Scientist: How does a nanobody cover exposed leucines when they sit among acidic side chains that prefer to stay in water? That is the problem at this site on the ATP-cone domain of the transcriptional repressor NrdR from Gloeobacter violaceus.

The target sequence is TVVIKRNGRREAFDRSKVLRGVMIACEKTDVPAELIEQLVDDLQAELQQRSSREVTSAEIGEMVLALLKPLNEVAYVRFASVYRKFKGVAD

The starting nanobody is EVQLVESGGGLVQPGGSLRLSCAASGFDFKYYDMGWFRQAPGQEREFVALIRVLGDRADYSDSAKGRFTISRDNAKNTVYLQMNSLKPEDTGVYFCAARSVRRTGVSPSEFAYWGQGTQVTVSS

Backbone model:
Amino acid sequence: TVVIKRNGRREAFDRSKVLRGVMIACEKTDVPAELIEQLVDDLQAELQQRSSREVTSAEIGEMVLALLKPLNEVAYVRFASVYRKFKGVAD
Amino acid sequence: EVQLVESGGGLVQPGGSLRLSCAASGFDFKYYDMGWFRQAPGQEREFVALIRVLGDRADYSDSAKGRFTISRDNAKNTVYLQMNSLKPEDTGVYFCAARSVRRTGVSPSEFAYWGQGTQVTVSS
């Protein structure tokens, strides 16, 4: 899967980068580590089932936000503030 | 102490509807997958429905698919089972159960916490 950054650059989907970003958003929250891993796995599986192999970094950010919102409001707000301030950066 | 308390069972005619509720306490409900099982007299407990923590994804047994809807309300620590188009074959005791997100199967052994059950009887 190829990620199209806001500046038009193309790079391979990096699971570790997404995982790190979600882990940072969940710091000092009660979110179990297993759910953080599962969130990233579910996101990756969704991307792999798409007919298009391209996704924008904005789409990835919105997918993460949709999964975080029901889990933990603090993590959701932390990720949203960083993500929306720096649109196009999936890290 | 963990408690799962089911309610909403009763007697209903074929084709009718019931909504089961399960109130949870004593654990962090929002981080557990929740399920419903049922057991007819002399039978093993069988899987009916599961709702996962992430994405509100639901899985159903073949017999429940299309007729039953599982949902959850994390603010109320409650899981629901809306049962429509009920048949006599749906008669049994319905159990609420909680599964750690580390687990992936739907056999009863995958579930750590169980309620005492609520009776559903579908009879003309």

Colleague: Every structure and binding outcome here is a computed prediction, with no experimental measurement behind it. Residues are numbered sequentially along each chain, without an antibody numbering scheme.

Scientist: The first round is Y31T, in CDR1. What does the tyrosine touch, and how does threonine compare?

Colleague: Binder Tyr31 lies against target Asp30, Val31, Pro32, Leu35 and Leu71, hydrogen bonding to Asp30 and the Leu71 backbone. The variant is predicted to bind far more weakly. It has no reliable placement on the target, so the loss could reflect the ring, the hydroxyl or both.

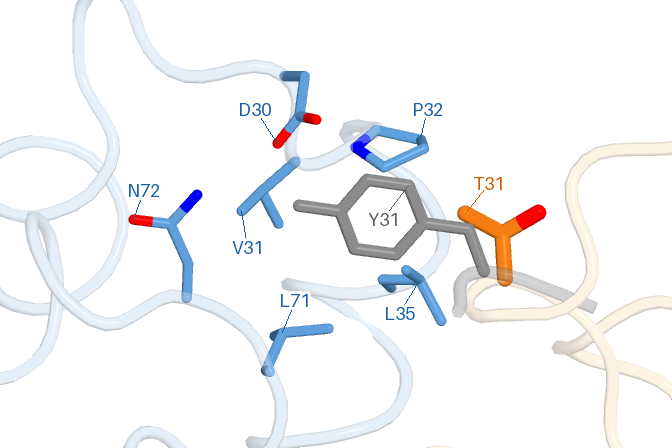
Y31T is shown near target Asp30, Pro32 and Leu71, with the old side chain gray, the new one orange and target residues blue. Here and below, any dashes link polar atoms that lie close in one sampled model; only those that persist from model to model count as bonds in the text.

Scientist: What about L54S, in CDR2?

Colleague: Binder Leu54 rests on the target's helical residues Leu35, Gln38, Leu39 and Leu71. With serine, the modelled interaction gets much weaker, and the binding geometry becomes uncertain. A small polar side chain probably cannot shield those leucines from water.

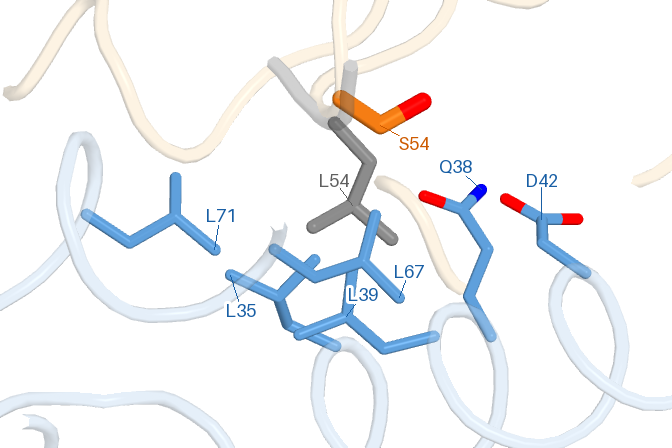
L54S is shown beside target Leu35, Gln38, Leu39 and Leu71.

Scientist: Y31F removes the hydroxyl that bonds to target Asp30 and Leu71. What follows?

Colleague: It is predicted to be tolerated, with no clear gain, so tyrosine stays. Phe31 still covers target Asp30, Val31, Pro32 and Leu35, suggesting that the ring matters more than the hydroxyl. Elsewhere, binder Lys30 gains a salt bridge to target Asp30, and binder Val101 meets Glu34 but loses its backbone hydrogen bond to Gln38. Binder Arg102 loses its salt bridge to target Glu34.

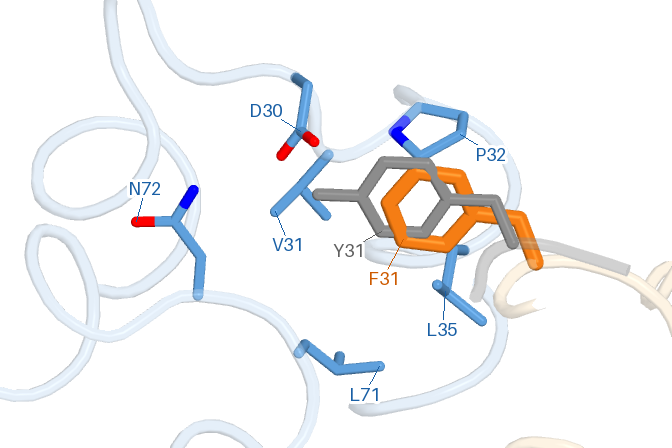
Y31F is shown with target Asp30, Val31, Pro32 and Leu35.

Scientist: And Y31I, putting a branched hydrocarbon where the ring meets the target's Asp30 to Pro32 loop?

Colleague: That is predicted to be very damaging. No dependable arrangement emerges, but hydrophobicity alone seems insufficient here.

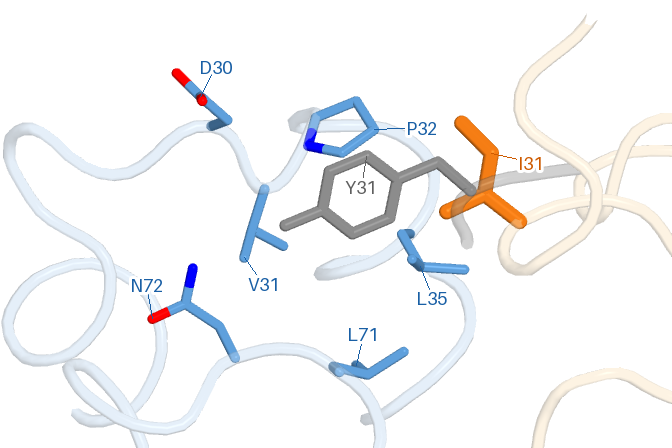
Y31I is shown near target Val31, Pro32 and Leu35.

Scientist: How does Y31M fare against that same loop?

Colleague: Predicted binding is far weaker, with no trustworthy contacts to inspect. Methionine is long and flexible, and presumably cannot reproduce a rigid, flat face.

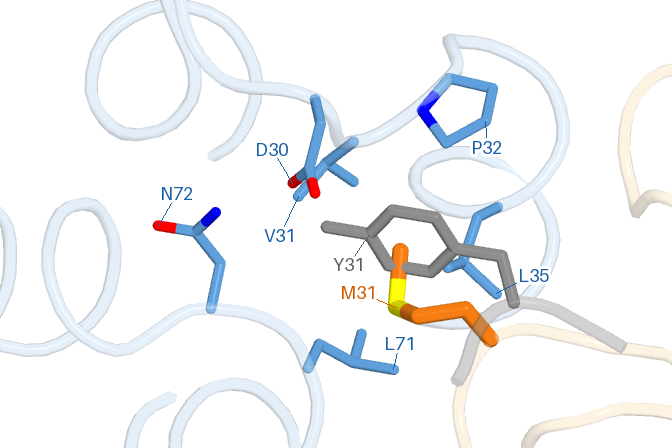
Y31M is shown beside target Asp30, Pro32 and Leu71.

Scientist: Y31V exchanges the ring on target Pro32 and Leu35 for a compact side chain. What happens?

Colleague: The replacement is predicted to be very harmful, and the nanobody's position is unresolved. Valine resembles threonine in shape, so their shared result points to missing ring surface more than to polarity.

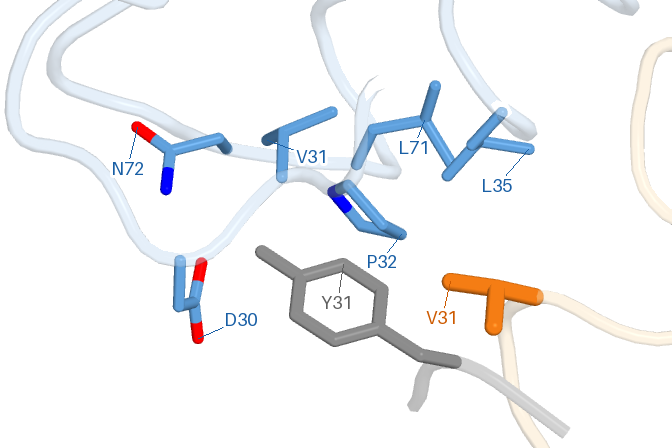
Y31V is shown with target Pro32, Leu35 and Leu71.

Scientist: What does G55R do in CDR2?

Colleague: Binder Gly55 only grazes target Leu67. The arginine variant is predicted to bind more tightly and becomes the best design so far. Arg55 lies on Leu67 and forms a salt bridge with target Glu46. It likely suits this spot because its hydrocarbon stem can cover leucine while its positive tip reaches the acid.

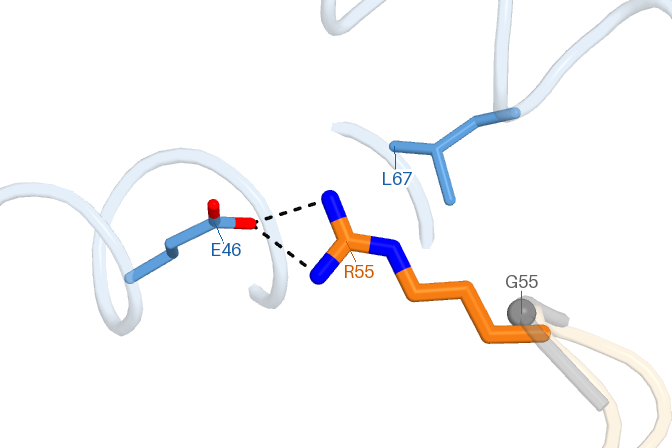
G55R is shown with target Glu46 and Leu67.

Scientist: With Arg55 carried forward, how does Y31F compare?

Colleague: Binder Tyr31 still covers the target loop and Leu35, bonding to Asp30 and the Leu71 backbone. The modelled interaction is about unchanged, so tyrosine remains. Phe31 keeps the packing and adds target Leu71, whose backbone now bonds to binder Lys30. That may offset the missing hydroxyl.

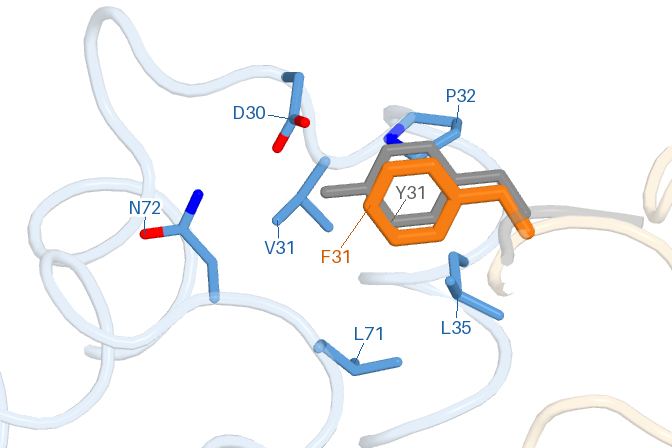
Y31F is shown near target Asp30, Leu35 and Leu71.

Scientist: V53L adds a carbon to a CDR2 residue touching target Leu35. What is the effect?

Colleague: This variant is predicted to bind much more weakly, and no convincing complex forms in the prediction. The space may fit only a short side chain, or valine's branching near the backbone may support the loop's shape. Chemically similar residues need not be interchangeable.

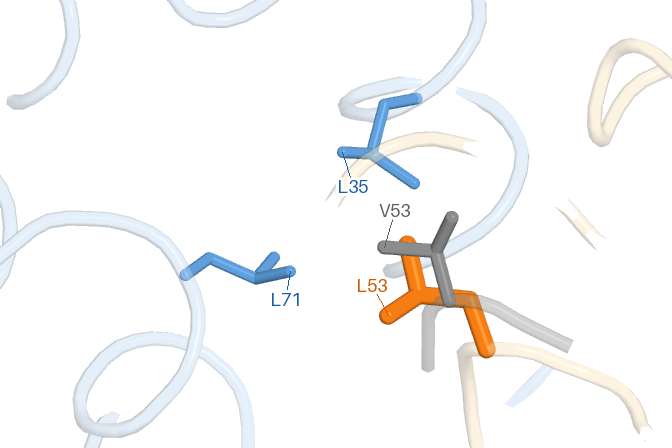
V53L is shown beside target Leu35 and Leu71.

Scientist: And S100K, in CDR3?

Colleague: Binder Ser100 makes no consistent contact with the target. With lysine the modelled interaction gets much stronger, making this the best design so far. Lys100 has no steady contact either, but binder Arg102 now touches target Glu37, bonds through its backbone to Gln38, and approaches the like-charged Arg15. Lysine may reshape CDR3 or add attraction to an acidic surface; the contacts do not settle the cause.

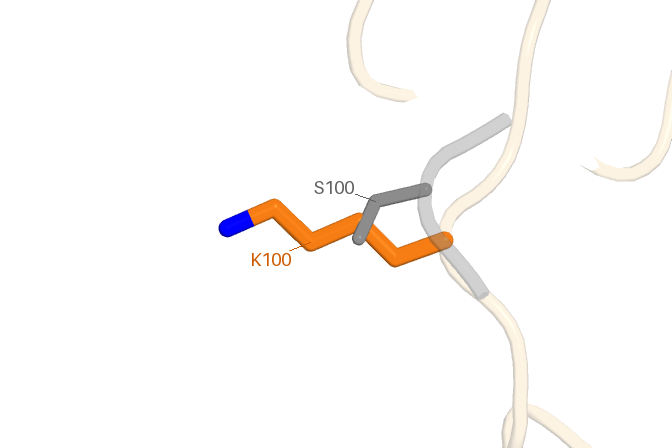
S100K is shown with no target residue close enough to draw.

Scientist: On that design, V53E puts an acid where valine meets target Leu35. How does it fare?

Colleague: It is predicted to be severely damaging, leaving no credible placement. Burying a charge against leucine is probably costly, although the V53L result suggests that length or shape could be enough to explain it.

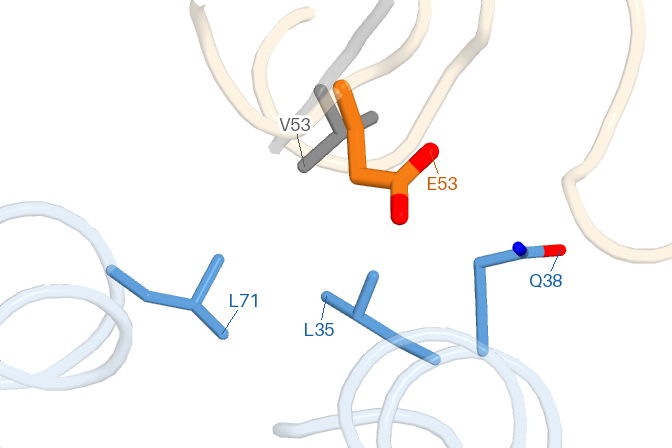
V53E is shown with target Leu35, Gln38 and Leu71.

Scientist: What about Y31R, given that the tyrosine touches and hydrogen bonds to target Asp30?

Colleague: Binding is predicted to be far weaker. The geometry is too uncertain to show any salt bridge. A complementary charge apparently cannot substitute for the aromatic ring.

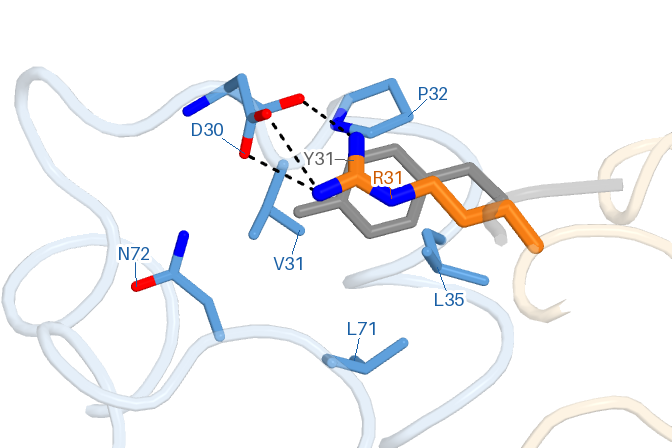
Y31R is shown near target Asp30, Pro32 and Asn72.

Scientist: With Lys100 present, Y31F again removes the bonds to target Asp30 and Leu71. What is the outcome?

Colleague: It is predicted to be harmless but no improvement, and is not kept. Phe31 contacts target Asp30, Val31, Pro32, Leu35 and Leu71, again implying that the ring does most of the work.

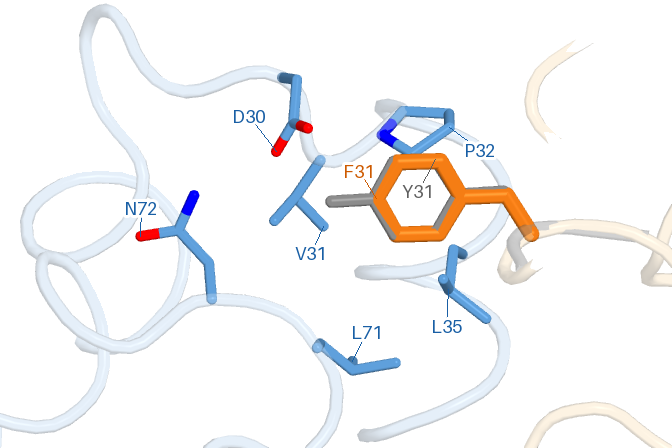
Y31F is shown beside target Val31, Pro32, Leu35 and Leu71.

Scientist: What does D28V change in CDR1?

Colleague: Binder Asp28 sits close to target Asp30, another negative charge. The replacement is predicted to be advantageous and joins Arg55 and Lys100 in the best design so far. Val28 only brushes Asp30, so the benefit probably comes from relieving repulsion more than from new packing.

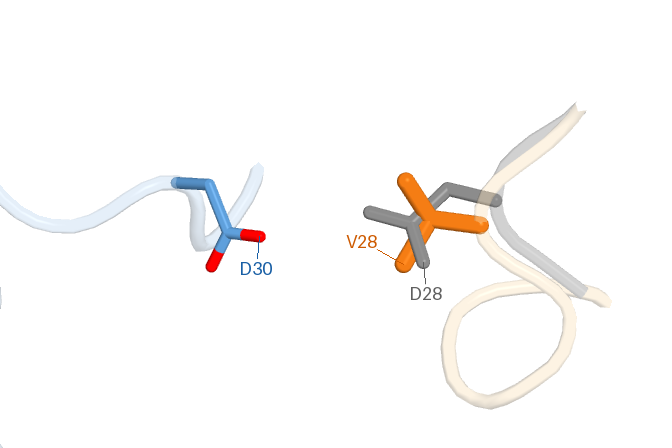
D28V is shown with target Asp30.

Scientist: R102E reverses a charge in CDR3. What surrounds it?

Colleague: Binder Arg102 lies along target Glu34, Glu37 and Gln38, near the positive Arg15. It forms salt bridges with Glu34 and Asp41, and its backbone bonds to Gln38. The variant is predicted to bind more weakly. Glu102 touches only Glu34, plausibly because an acid is poorly matched to this acidic helix. Binder Arg55 gains a salt bridge to target Asp42 and the Val101 backbone bonds to Gln38, while binder Leu54 loses contact with Asp42.

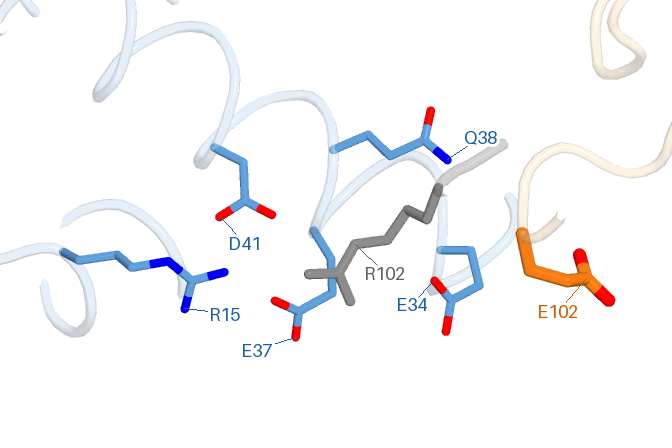
R102E is shown among target Arg15, Glu34, Glu37, Gln38 and Asp41.

Scientist: How about Y31A?

Colleague: In this design, binder Tyr31 hydrogen bonds to target Asp30 and Asn72 while covering Asp30, Val31, Pro32 and Leu35. Alanine is predicted to be very harmful. It reaches only Pro32, and binder Arg102 loses its salt bridge to target Glu34. Binder Lys30 pairs with target Asp30, but that seems too little to replace the ring's packing.

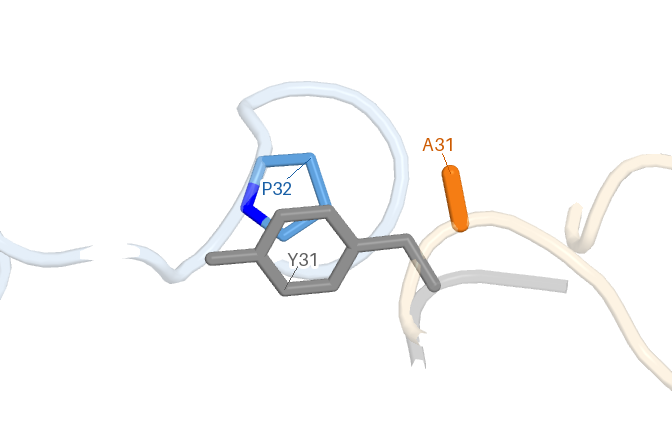
Y31A is shown near target Pro32, with the old binder laid onto the new pose.

Scientist: And Y31T, starting from those same tyrosine contacts?

Colleague: The modelled interaction gets weaker. Thr31 touches target Pro32 and Leu35, with the same salt bridge gained and lost as for alanine. The drop is milder than in the first round, perhaps because the retained replacements help hold the nanobody in place.

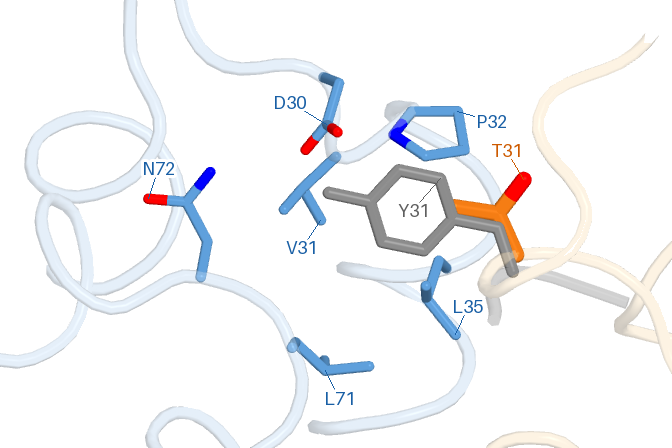
Y31T is shown with target Asp30, Pro32, Leu35 and Asn72.

Scientist: R102Y puts a neutral ring where arginine pairs with target Glu34 and Asp41. What results?

Colleague: That is predicted to be damaging. Tyr102 touches only Glu34, and binder Val101 takes over the backbone bond to target Gln38. Since both neutral and acidic replacements fall short, arginine's positive charge and reach probably matter.

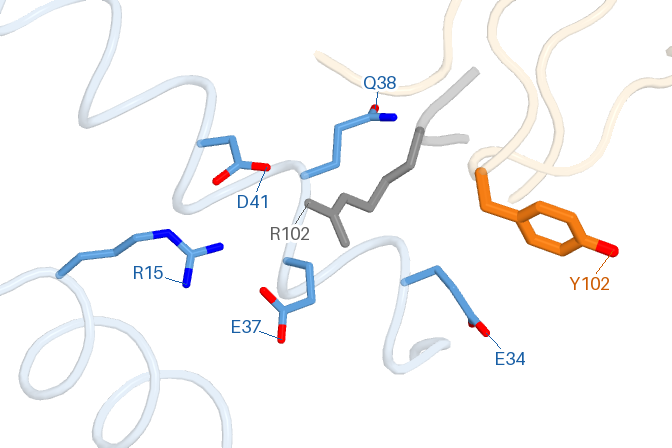
R102Y is shown beside target Glu34, Glu37, Gln38 and Asp41.

Scientist: What happens with L54N?

Colleague: Binder Leu54 now nestles among target Leu35, Gln38, Leu39, Asp42, Leu67 and Leu71. The variant is predicted to bind far more weakly. Asn54 just skims Leu67, binder Arg55 loses both Glu46 and Leu67, and binder Arg102 loses its salt bridge to Glu34. Asparagine is near leucine in size, so together with serine it suggests that this position needs a nonpolar anchor.

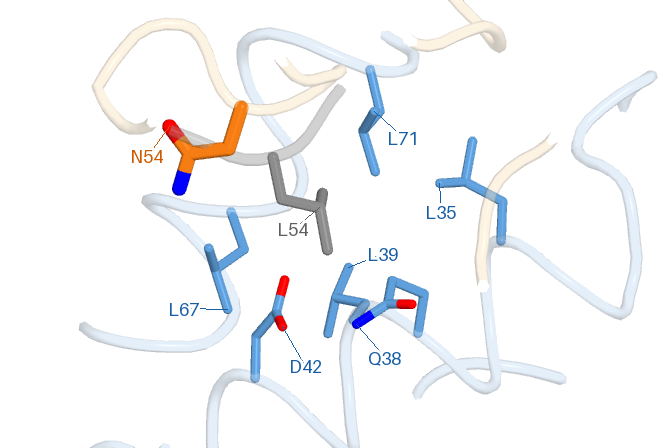
L54N is shown among target Leu35, Leu39, Leu67 and Leu71.

Scientist: Which design comes out best overall?

Colleague: The one carrying D28V+G55R+S100K. It is predicted to bind far more tightly than the start, with a confidently modelled interface.

Its sequence is EVQLVESGGGLVQPGGSLRLSCAASGFVFKYYDMGWFRQAPGQEREFVALIRVLRDRADYSDSAKGRFTISRDNAKNTVYLQMNSLKPEDTGVYFCAARKVRRTGVSPSEFAYWGQGTQVTVSS

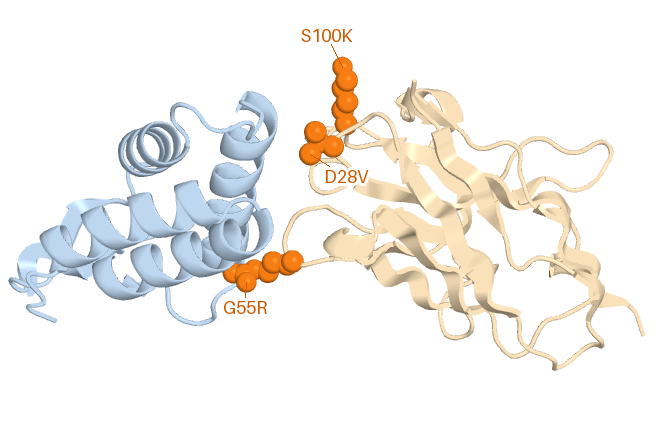
The final complex is shown with the target pale blue, the binder pale orange and the side chains of D28V+G55R+S100K as orange spheres.

Scientist: So what does this target want from a binder?

Colleague: The predictions favor a nonpolar center with positive charge around it. Binder position 31 needs an aromatic ring, tyrosine or phenylalanine, against the target's Asp30 to Pro32 loop and Leu35. Binder Leu54 covers the target's leucine cluster, with compact Val53 alongside. At the edges, binder Arg55 pairs with target Glu46, and binder Arg102 with Glu34 and Asp41. Lysine is favored at binder position 100, apparently indirectly, and neutral valine over aspartate at 28.

On the binder, the predictions argue against losing the ring at 31, making 54 polar, lengthening 53, giving up arginine at 102, or placing acids beside the target's own.